# Shaping a minibinder along a strand of a DUF4232 protein

One leucine on the DUF4232 domain-containing protein from Streptomyces antimycoticus sits at a crossroads, touched by both the strands and the helix of a 64-residue minibinder.

The target sequence: MDYDGQQTARVVLKNTGTADCTMVGFPGLQLQTAHGDTWDLPRSHAKPKPVRLSEGERVGFDITLLASTHDDDRKFEPNQVVITPPNERRNLLLDWPYGGALLDQSGATHPGTYLGPVSAAE

The starting binder: LFIQITLDLNDPYGKELIFYFKDKNGREIVLRFPIEAESQEELNRLMREAVAAARRAEREAQAQ

Co-folded model of the target and the binder:
Amino acid sequence: MDYDGQQTARVVLKNTGTADCTMVGFPGLQLQTAHGDTWDLPRSHAKPKPVRLSEGERVGFDITLLASTHDDDRKFEPNQVVITPPNERRNLLLDWPYGGALLDQSGATHPGTYLGPVSAAE
Amino acid sequence: LFIQITLDLNDPYGKELIFYFKDKNGREIVLRFPIEAESQEELNRLMREAVAAARRAEREAQAQ
């Protein structure tokens, strides 16, 4: 199911160490409000491909976002995001750089806010 | 405003924010903010400052 007006945010992960690593699959991504509410984003149905990262190489993933557009929408207002790279246990906590409220679809079967798999970032 | 975040897998506080926007005449402007923090609190503050600076620059570029 496609939604009108979705936007895309992109996150790039860079290997700054000297050891090679391989990433496959989807990141973990949890949005958090200023009040402590959380929303773990679902994955798209896209098929992930393995990506090997030598020193200095990058992978990326997209976040598809469906904004709230009506006054009576149930809203989720992200303040921070926790990102867990594939095959990693360490979380990365960041302020959410996009403004605005999302349509709160945390209970939906087919939300308009979701994650893509990691892919080469050039 | 399009935002790309580059995260350092080997340094939890090393980040780069890249902002893409267009001025009034359609010329693309790219702002890069390398972020080097030593704590989570400093990282959060520096990211907020970068986003605020990019939003100001976008407003000024479009106001002419």
């Amino acid at each position: 199911m496609d939604y009108d007006g979705q936007q895309t945010a992109r996150v790039v992960l860079k290997n700054t160490g000297t050891a090679d690593c391989t990433m496959v699959g989807f990141p973990g991504l949890q949005l958090q409000t200023a009040h402590g509410d959380t929303w773990d984003l679902p994955r798209s149905h896209a098929k992930p491909k393995p990506v090997r990262l030598s020193e200095g190489e990058r992978v990326g993933f997209d976040i598809t976002l469906l904004a709230s557009t009506h006054d009576d929408d149930r809203k989720f207002e992200p303040n921070q995001v926790v990102i867990t790279p594939p095959n990693e246990r360490r979380n990365l906590l960041l302020d959410w750089p996009y403004g605005g409220a999302l349509l709160d679809q945390s209970g939906a079967t087919h939300p308009g806010t979701y994650l893509g798999p990691v892919s080469a970032a050039e | 405003l399009f935002i790309q975040i580059t995260l350092d897998l080997n340094d939890p506080y090393g980040k780069e924010l890249i902002f893409y926007f267009k001025d009034k005449n359609g010329r693309e402007i790219v702002l890069r903010f390398p972020i080097e923090a030593e704590s989570q609190e400093e990282l959060n503050r520096l990211m907020r400052e970068a986003v605020a600076a990019a939003r100001r620059a976008e407003r000024e570029a479009q106001a002419q």

That leucine is the target's Leu94. Beside it, the binder's first strand pairs with the target's backbone from Arg10 to Lys14. Each step mutates the incumbent, the best design so far. All structures and effects here come from comparing computer predictions, with nothing measured in a lab.

## The paired strand and the neighboring helix

What happens when binder Thr6 goes to Ala and Asn44 to Gln? The threonine rests on target Val12, and the asparagine, in the helix, meets target Asp95. Predicted binding is weaker. The variant has no reliable placement on the target, and the two mutations' effects cannot be separated.

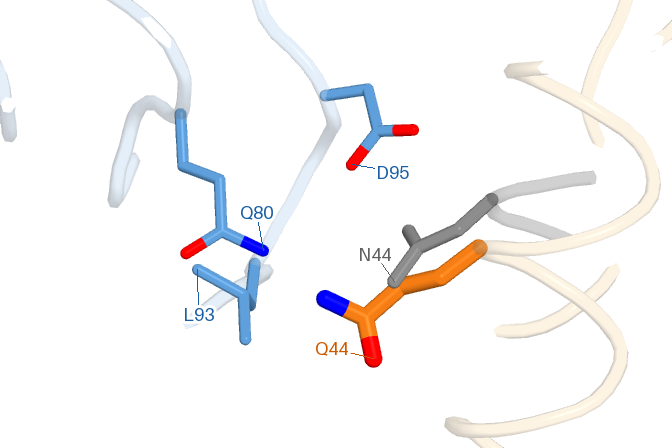
Binder Asn44 to Gln near target Gln80, Leu93 and Asp95, with the old side chain gray, the new one orange and target residues blue. The close-ups each come from a single predicted structure, whose polar contacts are dashed; the text counts only contacts that most of the models share.

How does the binder respond to Gln4 to Tyr, Leu9 to Tyr and Asn10 to Leu? Gln4 touches target Val12. In the loop after the strand, Leu9 nestles among target Leu13, Lys14, Asn15, Met23 and Pro85, while Asn10 hydrogen-bonds to target Thr16 and Gly17. Computed binding goes down, and the complex becomes uncertain. Crowding at position 9 or the loss of Asn10's amide could contribute.

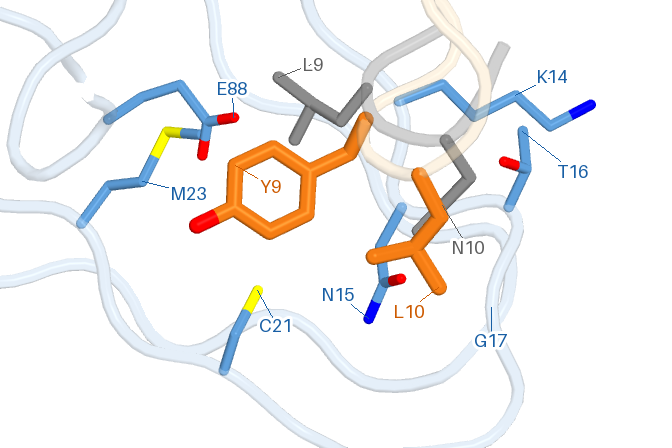
Binder Leu9 to Tyr and Asn10 to Leu, with target Asn15, Thr16, Gly17 and Met23.

What about binder Ile5 to Val, trimming a strand residue that lies against target Leu94 and Pro97? Predicted binding is essentially unchanged, so the starting design stays. Valine loses both contacts but keeps the backbone hydrogen bonds to target Arg10 and Val12, which may matter more here.

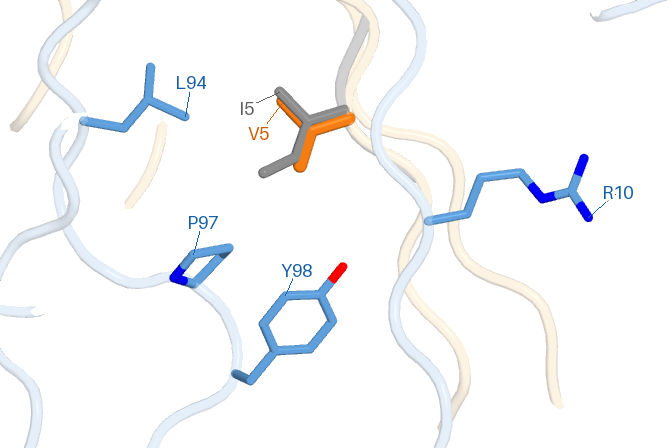
Binder Ile5 to Val beside target Arg10, Leu94, Pro97 and Tyr98.

What follows from binder Asp11 to Gly, Arg27 to Lys and Met47 to Gln? Only the helix's Met47 has a steady partner, target Leu94. Computed binding holds about level, and the mutations are set aside. Gln47 leans on target Asp95 and hydrogen-bonds to its backbone, while binder Asp8 loses its hydrogen bond to target Thr16. Gains and losses may cancel.

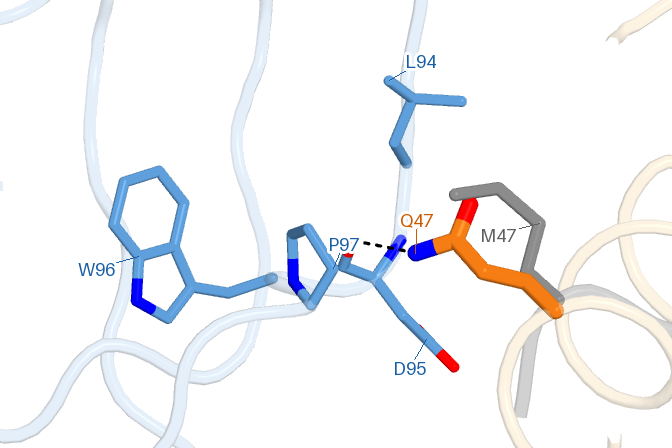
Binder Met47 to Gln near target Leu94, Asp95, Trp96 and Pro97.

What does binder Leu7 to Arg do? This strand leucine sits among target Val11, Leu13, Leu92 and Leu94. The mutation is expected to reduce affinity. No dependable binding arrangement emerges, probably because such an oily patch offers nothing to offset a buried charge.

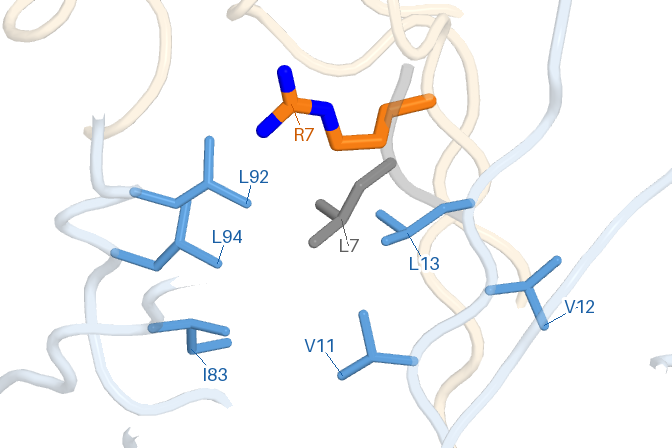
Binder Leu7 to Arg among target Val11, Leu13, Ile83, Leu92 and Leu94.

## Around the target's Leu94

What if binder Ile5 to Val is paired with Lys15 to Gly, in the second strand? Both old residues touch target Leu94, and Ile5 also reaches target Pro97. The modelled interface improves, making this the incumbent. Val5 keeps its backbone pairing, and Gly15 has no steady contact. Elsewhere, binder Asn44 gains a hydrogen bond to target Asp95 and binder Met47 reaches Pro97, though binder Leu7 leaves target Val11. Since Val5 alone is neutral, removing the lysine probably makes the difference, perhaps by letting the helix settle.

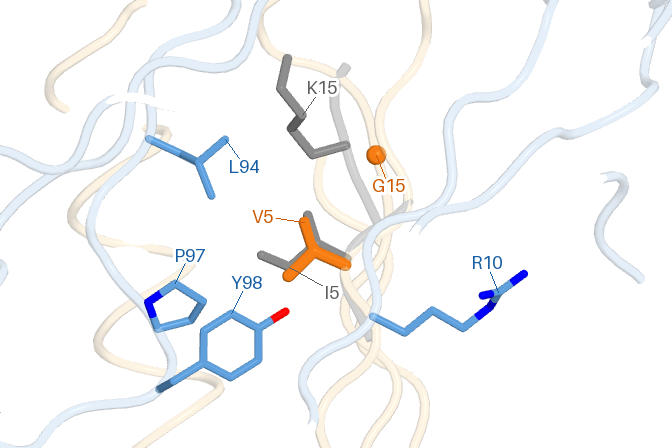
Binder Ile5 to Val and Lys15 to Gly, with target Arg10, Leu94, Pro97 and Tyr98.

How does binder Met47 to Val fare, now that the methionine spans target Leu94 and Pro97? Predicted binding is stronger, and the valine is carried forward. It rests against target Asp95, which loses its hydrogen bond to binder Asn44. The earlier Gln47 also touches Asp95, so that contact alone is a poor explanation. A compact nonpolar side chain may simply fit better.

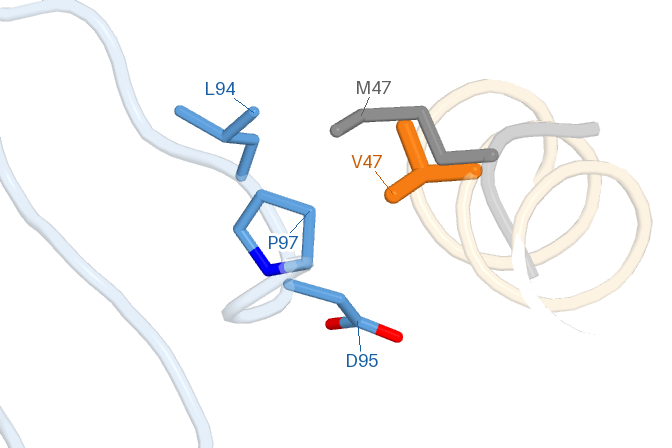
Binder Met47 to Val beside target Leu94, Asp95 and Pro97.

## The loop and the ends of the strand

What comes of binder Pro12 to Val, at a loop position that only grazes target Arg90 and Leu92? Computed binding drops sharply. Valine makes fuller contact with Leu92, and binder Ile3 gains a backbone hydrogen bond to target Tyr98, so the contacts do not explain the loss. Proline's rigid ring may hold the loop in shape.

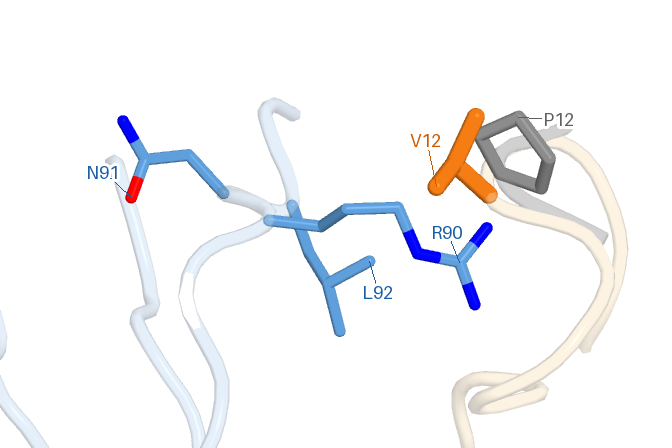
Binder Pro12 to Val near target Arg90, Asn91 and Leu92.

And binder Leu9 to Glu, in the pocket lined by target Leu13, Met23 and Pro85? Predicted binding is greatly reduced, with no trustworthy docking position. A carboxylate would probably have to shed water to enter this largely nonpolar hollow, and would get little in return.

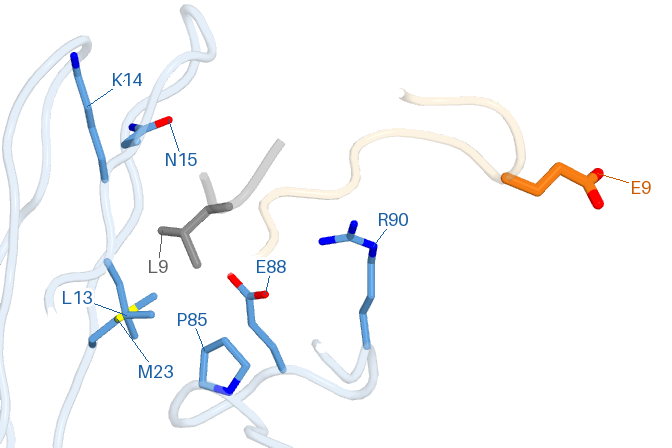
Binder Leu9 to Glu, overlaid on the earlier design's pose, with target Leu13, Met23, Pro85 and Glu88.

Does binder Leu1 to Met make a difference? The leucine, at the tip of the chain, has no lasting contact with the target. The mutation is expected to enhance affinity and joins the incumbent. Methionine finds no steady partner either, leaving the gain unexplained.

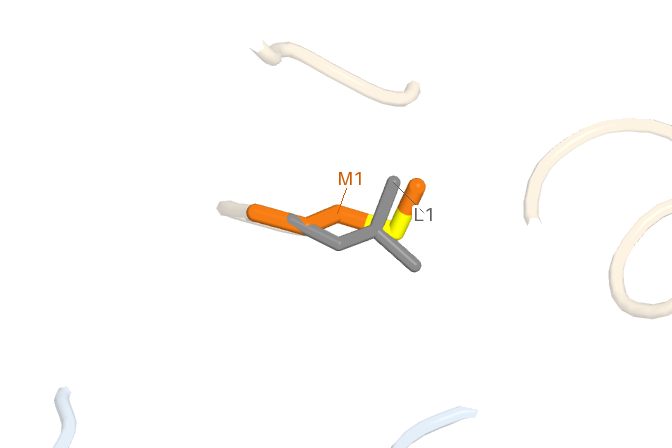
Binder Leu1 to Met, with no target residue close enough to draw.

What do binder Leu7 to Ala and Leu9 to Lys do together? Leu7 covers target Leu13, Leu92 and Leu94, while Leu9 fills the pocket by target Met23. The modelled interface deteriorates severely, and the binder cannot be placed with confidence. Alanine probably leaves a gap and lysine brings charge into nonpolar surroundings, though their shares of the loss are unknown.

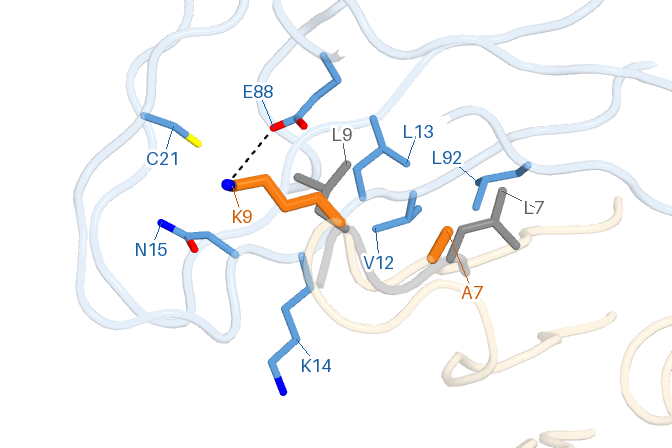
Binder Leu7 to Ala and Leu9 to Lys, with target Leu13, Lys14, Glu88 and Leu92.

## Along the strands and helix

What is the effect of binder Thr6 to Phe with Leu43 to Met? Thr6 lies on target Val12, and Leu43, in the helix, brushes target Leu93. Predicted binding is reduced. Phenylalanine keeps Val12 and reaches target Arg58, while methionine only skims target Leu93 and Leu94. These contacts offer no clear cause, and either mutation could be responsible.

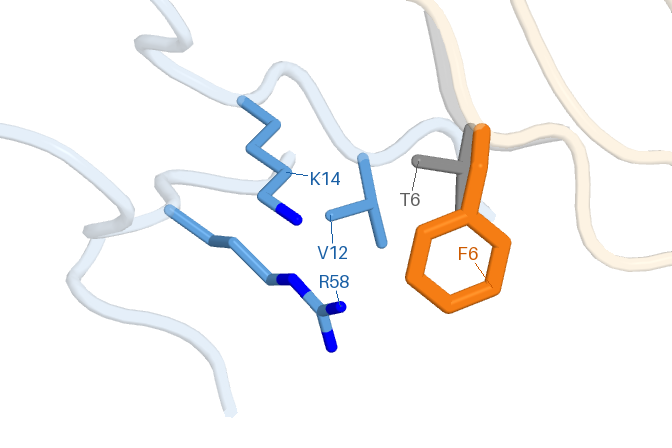
Binder Thr6 to Phe beside target Val12, Lys14 and Arg58.

What happens with binder Gly15 to Ala and Ile18 to Thr in the second strand, plus Glu58 to Arg in the helix? None of the old residues touches the target consistently. Computed binding goes up, and all three mutations are kept. The new residues also lack steady contacts, but binder Phe2 now meets target Thr8 and Arg10, and binder Val47 reaches target Leu94. A subtle adjustment of the fold is plausible, though no single mutation can take the credit.

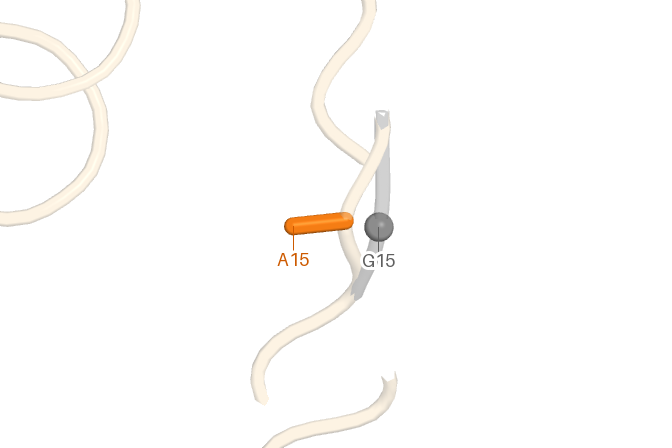
Binder Gly15 to Ala, with no target residue near enough to show.

How about binder Asn44 to Leu, where the helix meets target Asp95? Predicted binding is much weaker. Leucine touches both target Leu94 and Asp95, and binder Leu7 regains target Val11. However, binder Phe2 loses target Thr8 and Arg10, and binder Ile3 loses its backbone pairing with Arg10. A short polar side chain may suit the charged Asp95 without disturbing the strand, which would also fit the earlier result with the longer Gln44.

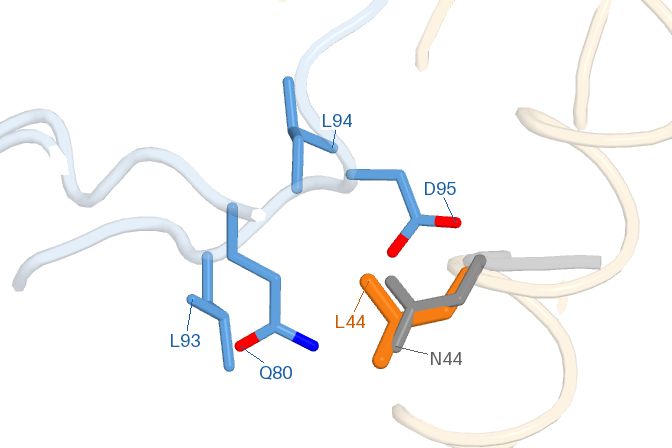
Binder Asn44 to Leu near target Gln80, Leu93, Leu94 and Asp95.

Where do binder Phe2 to Met and Leu43 to Met lead? Phe2 lies across target Thr8, Ala9 and Arg10, and Leu43 now rests on target Leu94. The modelled interface deteriorates. Both methionines make only glancing contact, and binder Leu7 loses Leu94. The flat ring may cover the target strand better, but Met43 appears in both this and an earlier unfavorable pair, so it could equally be at fault.

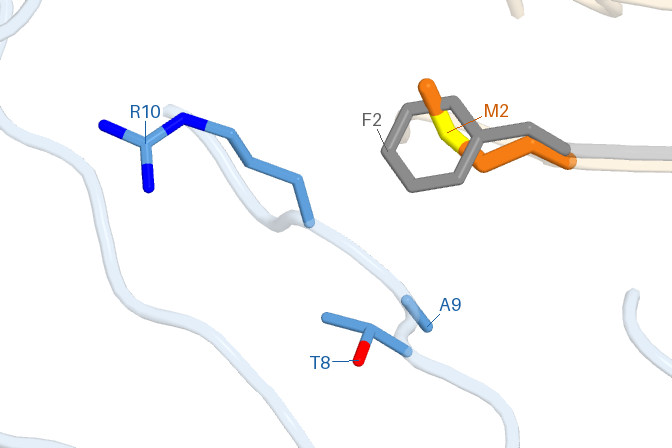
Binder Phe2 to Met against target Thr8, Ala9 and Arg10.

What do binder Leu9 to Trp and Val51 to Phe bring? Leu9 occupies its pocket between target Leu13, Met23 and Pro85, and the helix's Val51 touches target Pro97. Computed binding falls steeply. Tryptophan reaches target Cys21 and Leu53 but loses Pro85, while phenylalanine adds target Tyr98. Meanwhile, binder Gln4 leaves target Arg10, binder Leu7 leaves target Leu94, and binder Asp8 loses its hydrogen bond to target Thr16. One or both bulky rings may push the strand out of position.

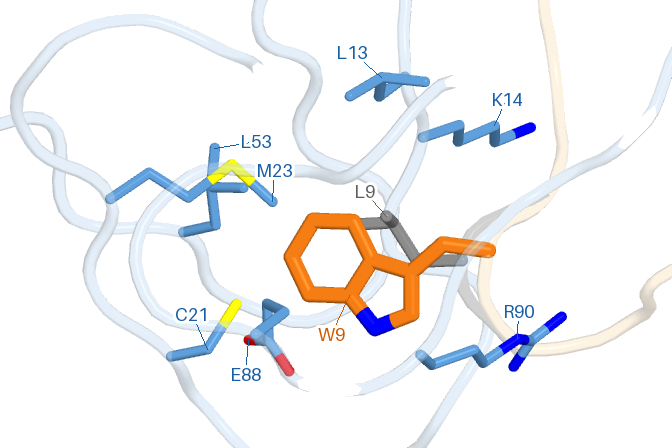
Binder Leu9 to Trp among target Leu13, Cys21, Met23 and Leu53.

## The whole interface

The best design carries Leu1 to Met, Ile5 to Val, Lys15 to Ala (by way of Gly), Ile18 to Thr, Met47 to Val and Glu58 to Arg. Its predicted binding is far stronger than the starting design's, and its interface is modelled with confidence.

Its sequence: MFIQVTLDLNDPYGAELTFYFKDKNGREIVLRFPIEAESQEELNRLVREAVAAARRARREAQAQ

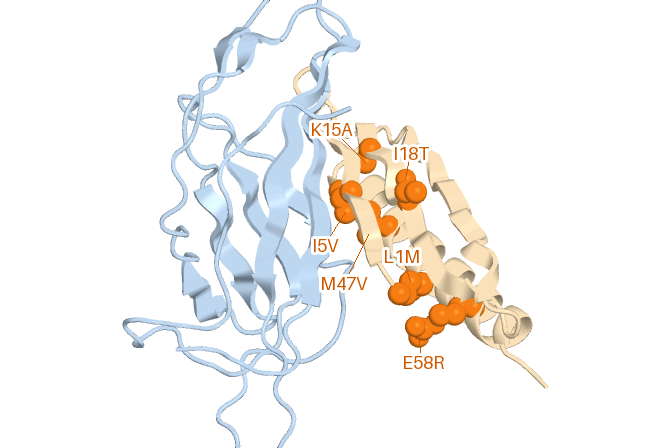
The final complex, with the target pale blue, the binder pale orange and side chains that differ from the start as orange spheres.

The predictions favor a binder strand whose backbone pairs with target Arg10, Val12 and Lys14 through positions 3, 5, 7 and 9. Medium-sized nonpolar side chains appear to anchor it: binder Leu7 against target Leu13, Leu92 and Leu94, and binder Leu9 in the pocket by target Met23 and Pro85. The best design also keeps an aromatic Phe2 over the target strand, polar Asp8 and Asn10 at target Thr16, and Pro12 in the loop.

On the binder's helix, the predictions favor nonpolar Leu43 and compact Val47 and Val51 over target Leu94 and Pro97. Binder Gln40 hydrogen-bonds to target Leu93's backbone, while target Asp95 meets the binder's short polar Asn44 and forms a salt bridge with its Arg48. A small residue seems preferable at binder position 15. The predictions argue against charge at binder positions 7 and 9, valine at 12 and leucine at 44. Large rings at 9 also look risky, though they appear only alongside other mutations.